Side-chain replacements in an antibody against SixA

The target was the phosphohistidine phosphatase SixA: MPVLILARHAKAEAEGPRDFERSLNAKGLTQAVEAGAEIAERWSPDVAIASAARRTVQTGQAVVEAVNRNNGEPETGTGLELRQDESLYNGGVEDWIDAINSIPADSQCAYIVGHQPTVAEVVGHLSSSSGVPDEFRPSSLAVFTLESWDIEPGNYPEPELRVFLGV

The starting binder was an antibody Fv: VH: QVQLQQSGPGLVKPSGTLSLTCAVSGAPFRRVDLYSWVRQSPGRGLEWIGGILLSGITYYSPSLKSRVTMSVDQPKNQFSLHLTSVTAADTAVYYCARSSGLRTYWGQGTLVTVSS VL: DIQLTQSPSSLSVSVGDRVTITCRASQAISFYIAWYQQKPGKAPKLLLYATHILESGVPSRFSGSGSGTDFTLTISSLQPEDFATYYCQHYYLRIFFGGGTKVEIK

Computed backbone of the complex, before any changes:
């Protein structure tokens, strides 16, 4: 059964040259590394998609690095690569659904990282209950087990929720 | 605090085997961390020799690959370097290192001299 | 393999000078750049990691920036203890070092 991981980027610097270019801070980098280690160990994504903002790319790249290390992949591009999706930066739920629909039918696990509040809205859109907390903190994951990549809103059990302290 | 402590002989005869061990304390071994050896010959820059993952997968520098073996002993929190058929060109300060996505922790360094 | 080209290879500077050292990668390497300071007879000391994050205890006169293939280390006002050799490092699945930049007294 396919696994879908919906994630909020890890903690970012409060300021940067532009919002799009804000980097993860030291805590956020630790959160991303912790999340990447657990994601690689437990689910091992074969698809990774990130909003094109620097903080979401950095979060996703830490996950991709962990997956590739766990699989022993060289840095020559033979392993998992992070796909950047500009529509996820200022997009809504529909843009996330489009990204999910782009996942190959034979994928076993897909990871998608973006921004609040939209990531929490996507989680609520898929879930059969309202168990998702309003506060989807930096580094949070929502993990859905699906029957197929043909998404049916409101039809999935409450996802597994994870957050990483970055300590 | 993650700390790396090196041990091993500082003098090796030509054609012999250089053997060093690195003990890691302050944090357990992790599958996603790289455990590396780096060397620096007199008056030269830093040269990565290779690294090993907890799974046993190794990455060796192409120029040294035929002579290098690395191993990890997780119960002892140690990882090791073996470099065979050494010559004077292998005289260097050798460092062990533990790398994550955030940073690299270094051992204290060991000067290994290859001499009769 | 990725190659890191540091420039300049050496600098002659005075206390109080602003120092900029560059590290250019042969291909795009994201944010996985660290900078080290090394004094004779000592192990390399980490200054910055992840392009811009200062290691604990490193003075704020050190800063880092860059993206893609071009990265910099800046010392805003050089101090006497900053005369050393500086290395950039890329770390991902393998480790790559720049050739070093020696910063010495003019």
């Amino acid at each position: 059964m396919p696994v879908l991981i919906l994630a909020r980027h890890a903690k970012a610097e409060a300021e940067g040259p532009r919002d799009f270019e804000r980097s993860l801070n030291a805590k956020g980098l630790t959160q991303a590394v912790e999340a990447g280690a657990e994601i690689a160990e437990r689910w091992s994504p074969d698809v990774a998609i990130a909003s094109a903002a620097r903080r979401t790319v950095q979060t996703g790249q830490a996950v991709v690095e962990a997956v590739n290390r766990n699989n022993g992949e060289p840095e020559t591009g033979t392993g998992l690569e992070l796909r950047q999706d500009e529509s996820l930066y200022n997009g809504g739920v529909e843009d996330w659904i489009d990204a999910i629909n782009s996942i190959p039918a034979d994928s076993q696990c897909a990871y998608i990282v973006g921004h609040q509040p939209t990531v929490a809205e996507v989680v609520g859109h898929l879930s059969s209950s309202s168990g998702v907390p309003d506060e989807f903190r930096p580094s949070s994951l929502a993990v859905f087990t699906l029957e197929s990549w043909d998404i049916e809103p409101g039809n999935y059990p409450e996802p597994e929720l994870r957050v990483f302290l970055g300590v | 605090q993650v700390q790396l402590q090196q041990s091993g002989p500082g003098l090796v005869k030509p054609s012999g085997t250089l053997s060093l061990t690195c003990a890691v304390s302050g944090a357990p071994f992790r599958r996603v961390d790289l455990y590396s050896w780096v060397r620096q010959s007199p008056g030269r820059g830093l040269e990565w020799i290779g690294g090993i993952l907890l799974s046993g997968i190794t990455y060796y520098s192409p120029s040294l690959k035929s002579r290098v073996t690395m191993s990890v002993d997780q119960p002892k929190n140690q990882f090791s370097l073996h470099l065979t058929s050494v010559t004077a060109a292998d005289t260097a300060v050798y460092y062990c290192a533990r790398s994550s996505g955030l940073r690299t922790y270094w051992g204290q360094g060991t000067l290994v001299t290859v001499s009769s | 393999d990725i190659q890191l080209t540091q420039s300049p290879s050496s600098l002659s500077v005075s206390v109080g000078d602003r120092v900029t050292i560059t590290c250019r990668a042969s291909q795009a390497i994201s944010f996985y750049i660290a900078w080290y300071q090394q004094k004779p007879g000592k192990a390399p000391k980490l200054l910055l990691y992840a392009t811009h994050i200062l290691e604990s205890g490193v003075p704020s006169r050190f800063s880092g920036s860059g993206s893609g293939t071009d990265f910099t280390l800046t010392i805003s006002s050089l101090q006497p203890e900053d005369f050393a050799t500086y290395y950039c490092q890329h770390y991902y699945l393998r480790i790559f070092f720049g050739g070093g930049t020696k910063v010495e007294i003019k």

The site was a largely helical surface, with hydrophobic L29, V33 and A37 near charged E41, E65 and R69, flanked by a loop bearing G72 to T76. All structures and binding outcomes here were computed, not measured. Antibody residues are marked heavy or light and numbered sequentially along each chain; unmarked residues belong to the target. Each design was compared with the parent sequence, the best found up to then.

Heavy V32P, in CDR-H1, was predicted to impair binding. Valine had rested against A37 and A66 and made a backbone hydrogen bond to R69, whereas proline only grazed R69. Proline lacks an amide hydrogen and restricts the backbone, either of which could have cost that bond.

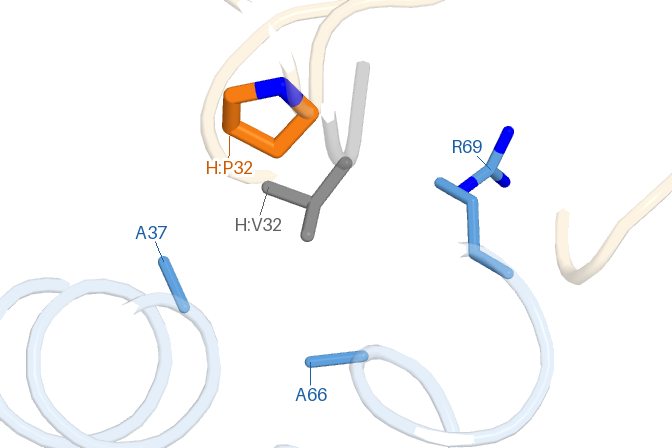
Heavy V32P near A37, A66 and R69, with the old side chain gray, the new one orange and target residues blue. Dashes in these pictures mark polar contacts in a single prediction; only those that persist from model to model count as bonds in the text.

With light F31I, in CDR-L1, predicted binding was stronger. Isoleucine kept phenylalanine's contact with L29 but not with Q58, and the antibody shifted. Heavy R31 traded its hydrogen bond to N70 for contact with E41, light S30 bonded to E65, and heavy I57 left G72. The smaller side chain may have allowed a better overall fit. This design became the parent sequence.

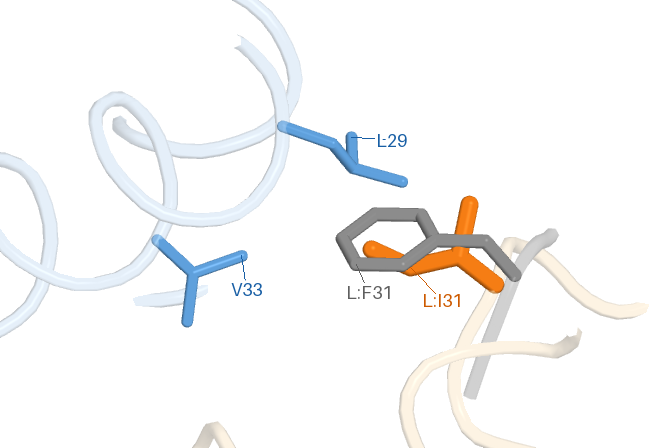
Light F31I near L29 and V33, with the old binder laid onto the new pose.

Light Y92W, in CDR-L3, was inferior by the score. Tryptophan still lay against E65, R69 and E75, but lost P74 and the hydrogen bonds that tyrosine's side chain had made to the backbone of E65 and R69. A larger ring apparently could not substitute for a well-placed hydroxyl.

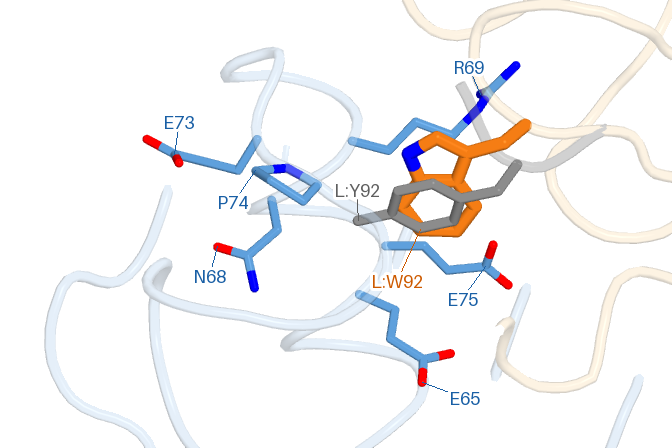
Light Y92W beside E65, R69, P74 and E75.

The predicted effect of light I53N, in CDR-L2, was strongly negative. Isoleucine had only brushed A26 and T30; asparagine settled against A26, while light Y92 lost P74. A polar amide may suit this partly hydrophobic patch poorly, but the contacts hardly explained so large a loss.

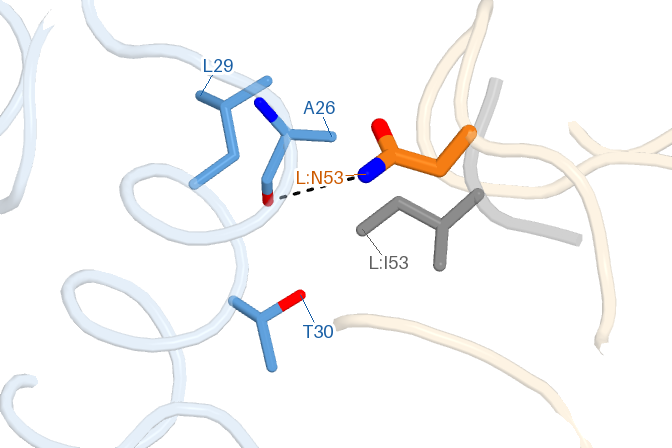
Light I53N near A26, L29 and T30.

Light Y92R and light L93M together were predicted to impair binding severely. Tyrosine had spanned E65 to E75 and leucine had touched R69 and G72, but the variant could not be placed reliably on the target. Losing the aromatic ring beside R69 was a plausible cause, though the two replacements could not be separated.

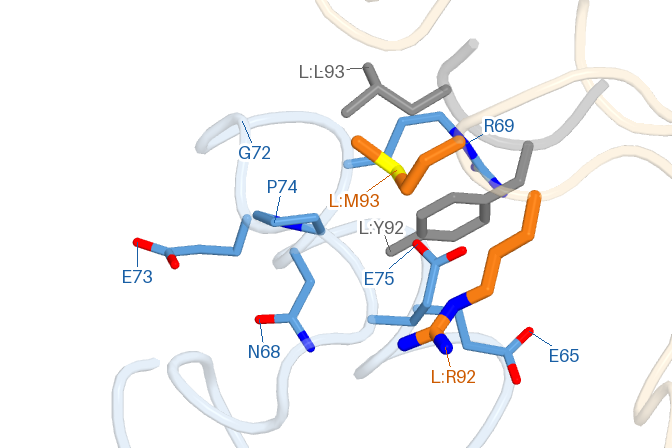
Light Y92R and light L93M with E65, R69, G72, P74 and E75.

Heavy R30Y, in CDR-H1, made predicted binding much weaker. Arginine had formed a salt bridge with E41, which the uncharged tyrosine scarcely reached. Light Y92 also lost its side-chain bond to the R69 backbone. The inference was that E41 favored a positive partner here.

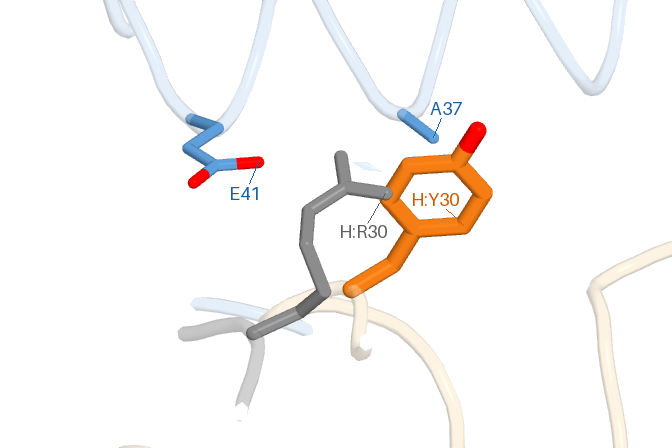
Heavy R30Y near A37 and E41.

For light H90N, in CDR-L3, the predicted effect was negative. Histidine had hydrogen-bonded to E75, while asparagine made no lasting contact, and light S30 lost its bonds to E65 and E75. Asparagine can donate hydrogen bonds too, but was probably too short to reach.

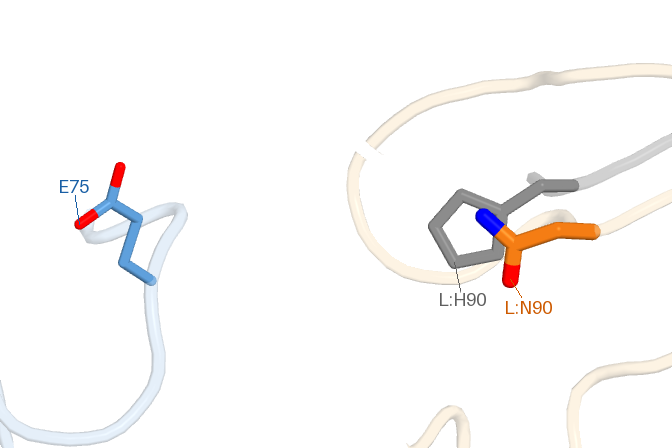
Light H90N beside E75.

Light I53V was far inferior by the score. Valine skimmed A26 and L29, much as isoleucine had skimmed A26 and T30, and light I31 lost its contact with L29. Since valine is also hydrophobic, polarity alone could not account for this position; isoleucine's size and shape may have supported neighboring packing.

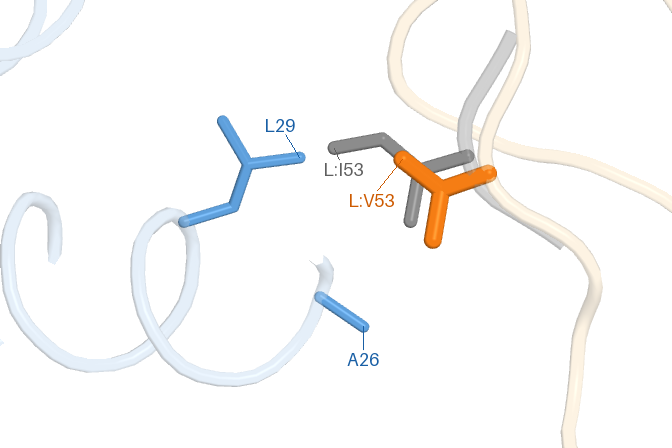
Light I53V near A26 and L29, with the old binder laid onto the new pose.

Heavy L34V, in CDR-H1, was predicted to improve binding greatly. Leucine had no persistent target contact, and valine came only lightly against R69. Elsewhere, heavy Y59 bonded to the backbone of G72, light Y92 bonded to that of E73, and light H52 met A26, although heavy R31 left E41. The benefit was probably indirect, with the shorter side chain letting the loops settle differently. This design became the parent sequence.

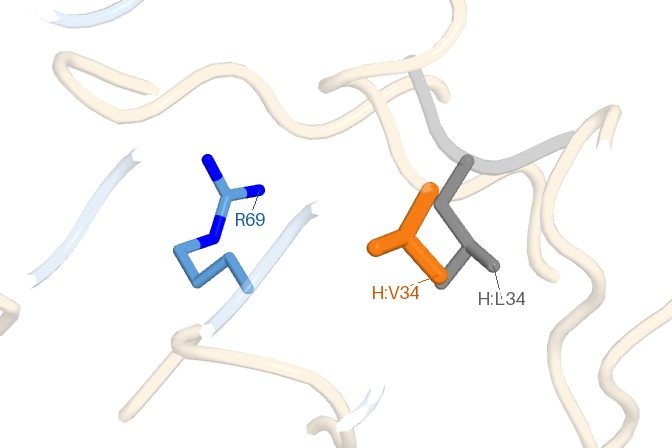
Heavy L34V near R69.

Combining light I53Y with light Y92K left predicted binding much weaker. Isoleucine had lightly touched A26, L29 and T30, and tyrosine had bonded to R69 and E73; the variant had no dependable pose. Both positions had already proved sensitive, so neither replacement could be singled out. Nearby glutamates were apparently not enough to accommodate the lysine in this combination.

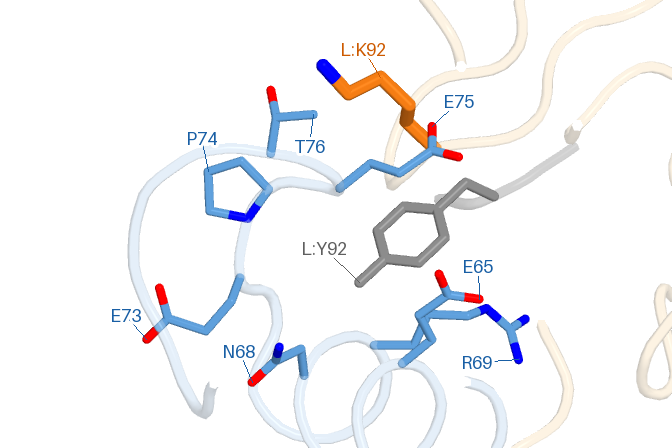
Light Y92K near R69, E73, P74 and E75, with the variant laid onto the earlier design's pose.

Light A28S, in CDR-L1, had a large negative predicted effect. Alanine had just reached T76, and serine held no contact. Heavy R30 lost packing against E41, while the backbone bonds from heavy S99 to R69 and from light S30 to E75 disappeared. The added hydroxyl may have disturbed the loop, but the local contacts did not explain such distant changes.

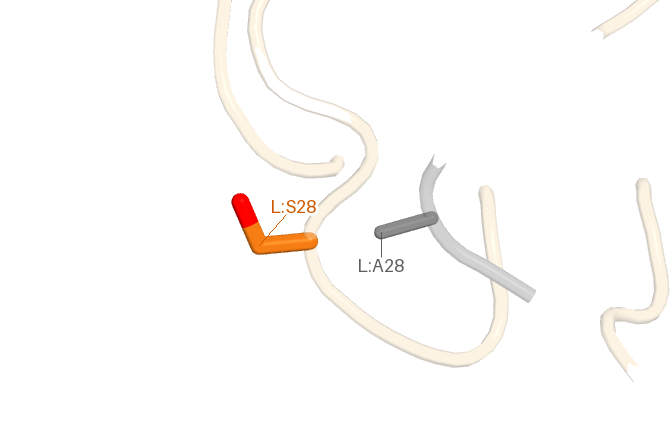
Light A28S, with no target residue close enough to be drawn.

The design with light H52F, in CDR-L2, and light R94K, in CDR-L3, was superior by the score. Histidine had contacted A26 alone, whereas phenylalanine covered N25, A26 and L29, as suits a nonpolar ring beside alanine and leucine. Neither arginine nor lysine at light 94 engaged the target steadily. The contacts pointed to phenylalanine, but neither replacement was tested alone. Both entered the parent sequence.

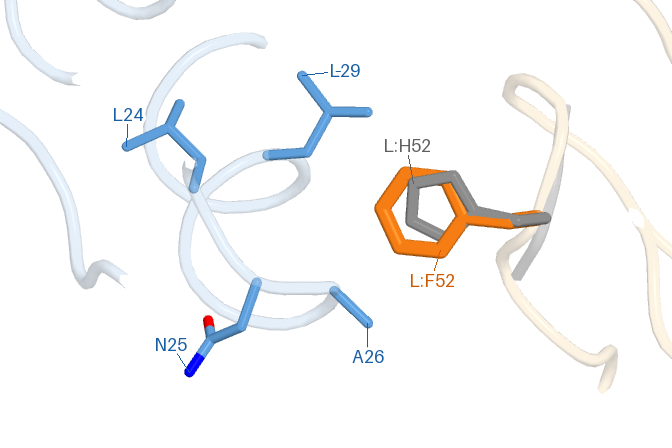
Light H52F beside L24, N25, A26 and L29.

Predicted binding was weaker with light L93P. Proline kept leucine's contact with R69 but lost G72. Light I29 left E75, and the backbone bonds of heavy S99 and light S30 were lost. The rigid ring may have reshaped CDR-L3 and displaced its neighbors.

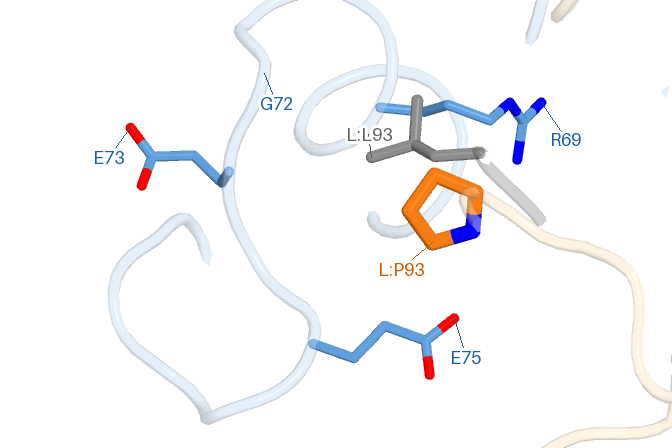
Light L93P near R69, G72, E73 and E75.

Heavy R30W with heavy L53I, in CDR-H2, was predicted to impair binding. Tryptophan gave up the salt bridge and barely met E41, while isoleucine exchanged leucine's packing on N70 for glancing contacts with R69, N70 and G72. Heavy R31 took over the salt bridge, perhaps softening the loss. The result agreed with a preference for arginine at heavy 30, without isolating it.

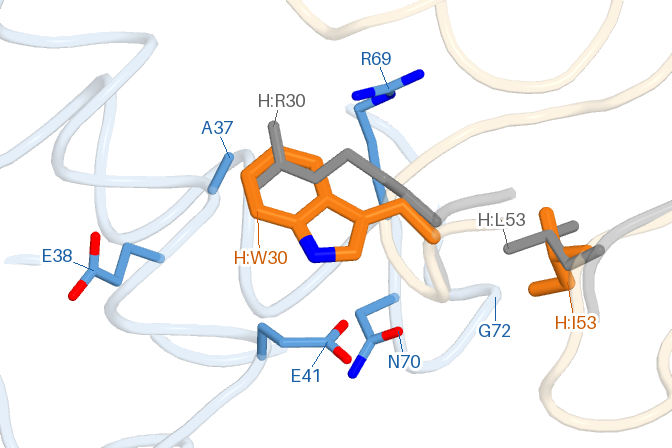
Heavy R30W and heavy L53I near E41, R69, N70 and G72.

Light Y92W, applied to the current parent sequence, was inferior by the score. Tryptophan kept tyrosine's packing and its bond to E73, and added contact with E65. As before, however, the side-chain bond to the R69 backbone was missing, suggesting that this bond mattered more than extra surface.

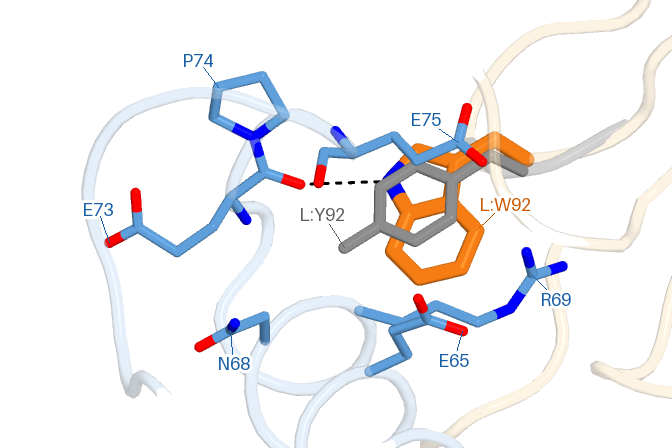
Light Y92W beside E65, R69, E73, P74 and E75.

Light I29L, in CDR-L1, left predicted binding essentially unchanged. Both isomers lay against E75, so branching seemed to matter little here. The parent sequence was retained.

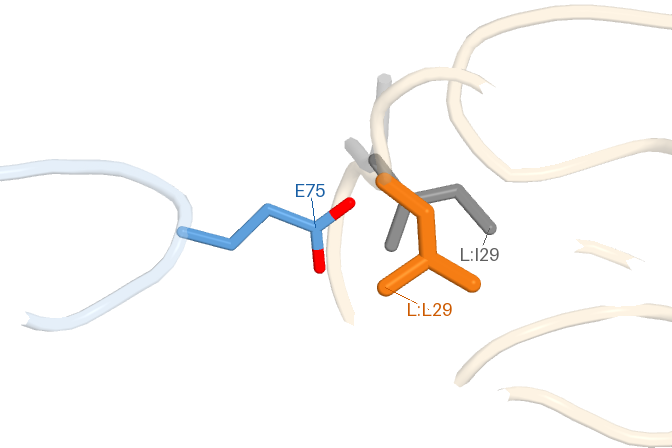
Light I29L beside E75.

The best design carried heavy L34V and light F31I, H52F and R94K, and its predicted binding was much stronger than at the start, with a confidently modelled interface: VH: QVQLQQSGPGLVKPSGTLSLTCAVSGAPFRRVDVYSWVRQSPGRGLEWIGGILLSGITYYSPSLKSRVTMSVDQPKNQFSLHLTSVTAADTAVYYCARSSGLRTYWGQGTLVTVSS VL: DIQLTQSPSSLSVSVGDRVTITCRASQAISIYIAWYQQKPGKAPKLLLYATFILESGVPSRFSGSGSGTDFTLTISSLQPEDFATYYCQHYYLKIFFGGGTKVEIK

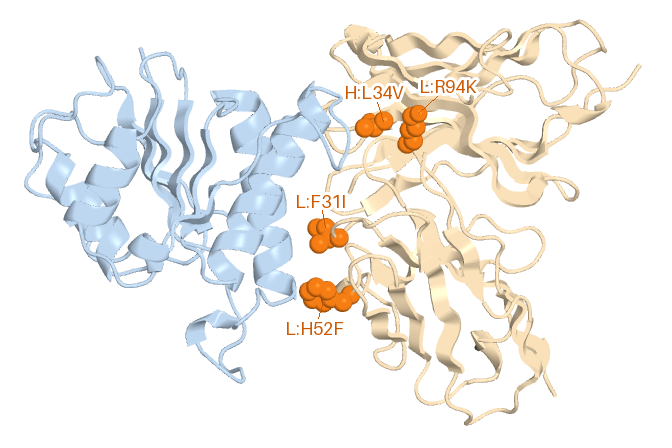
The final complex, with the target pale blue, the binder pale orange and side chains differing from the start as orange spheres.

Overall, the predictions favored hydrophobic side chains along the N25 to V33 stretch: light I31, F52 and I53, with heavy L102 alongside. They favored a positive charge at heavy 30 for E41, valine at heavy 32 against A37, and a compact valine at heavy 34. Around R69 and the following loop, they favored precisely placed hydrogen bonds, from light Y92 to the target backbone and from light H90 to E75, accompanied by bonds from light S30 and Y32 to E65. The changes to avoid, by these predictions, were proline at heavy 32 or light 93, aromatics at heavy 30, serine at light 28, asparagine at light 90, and the tested departures from light I53 and Y92.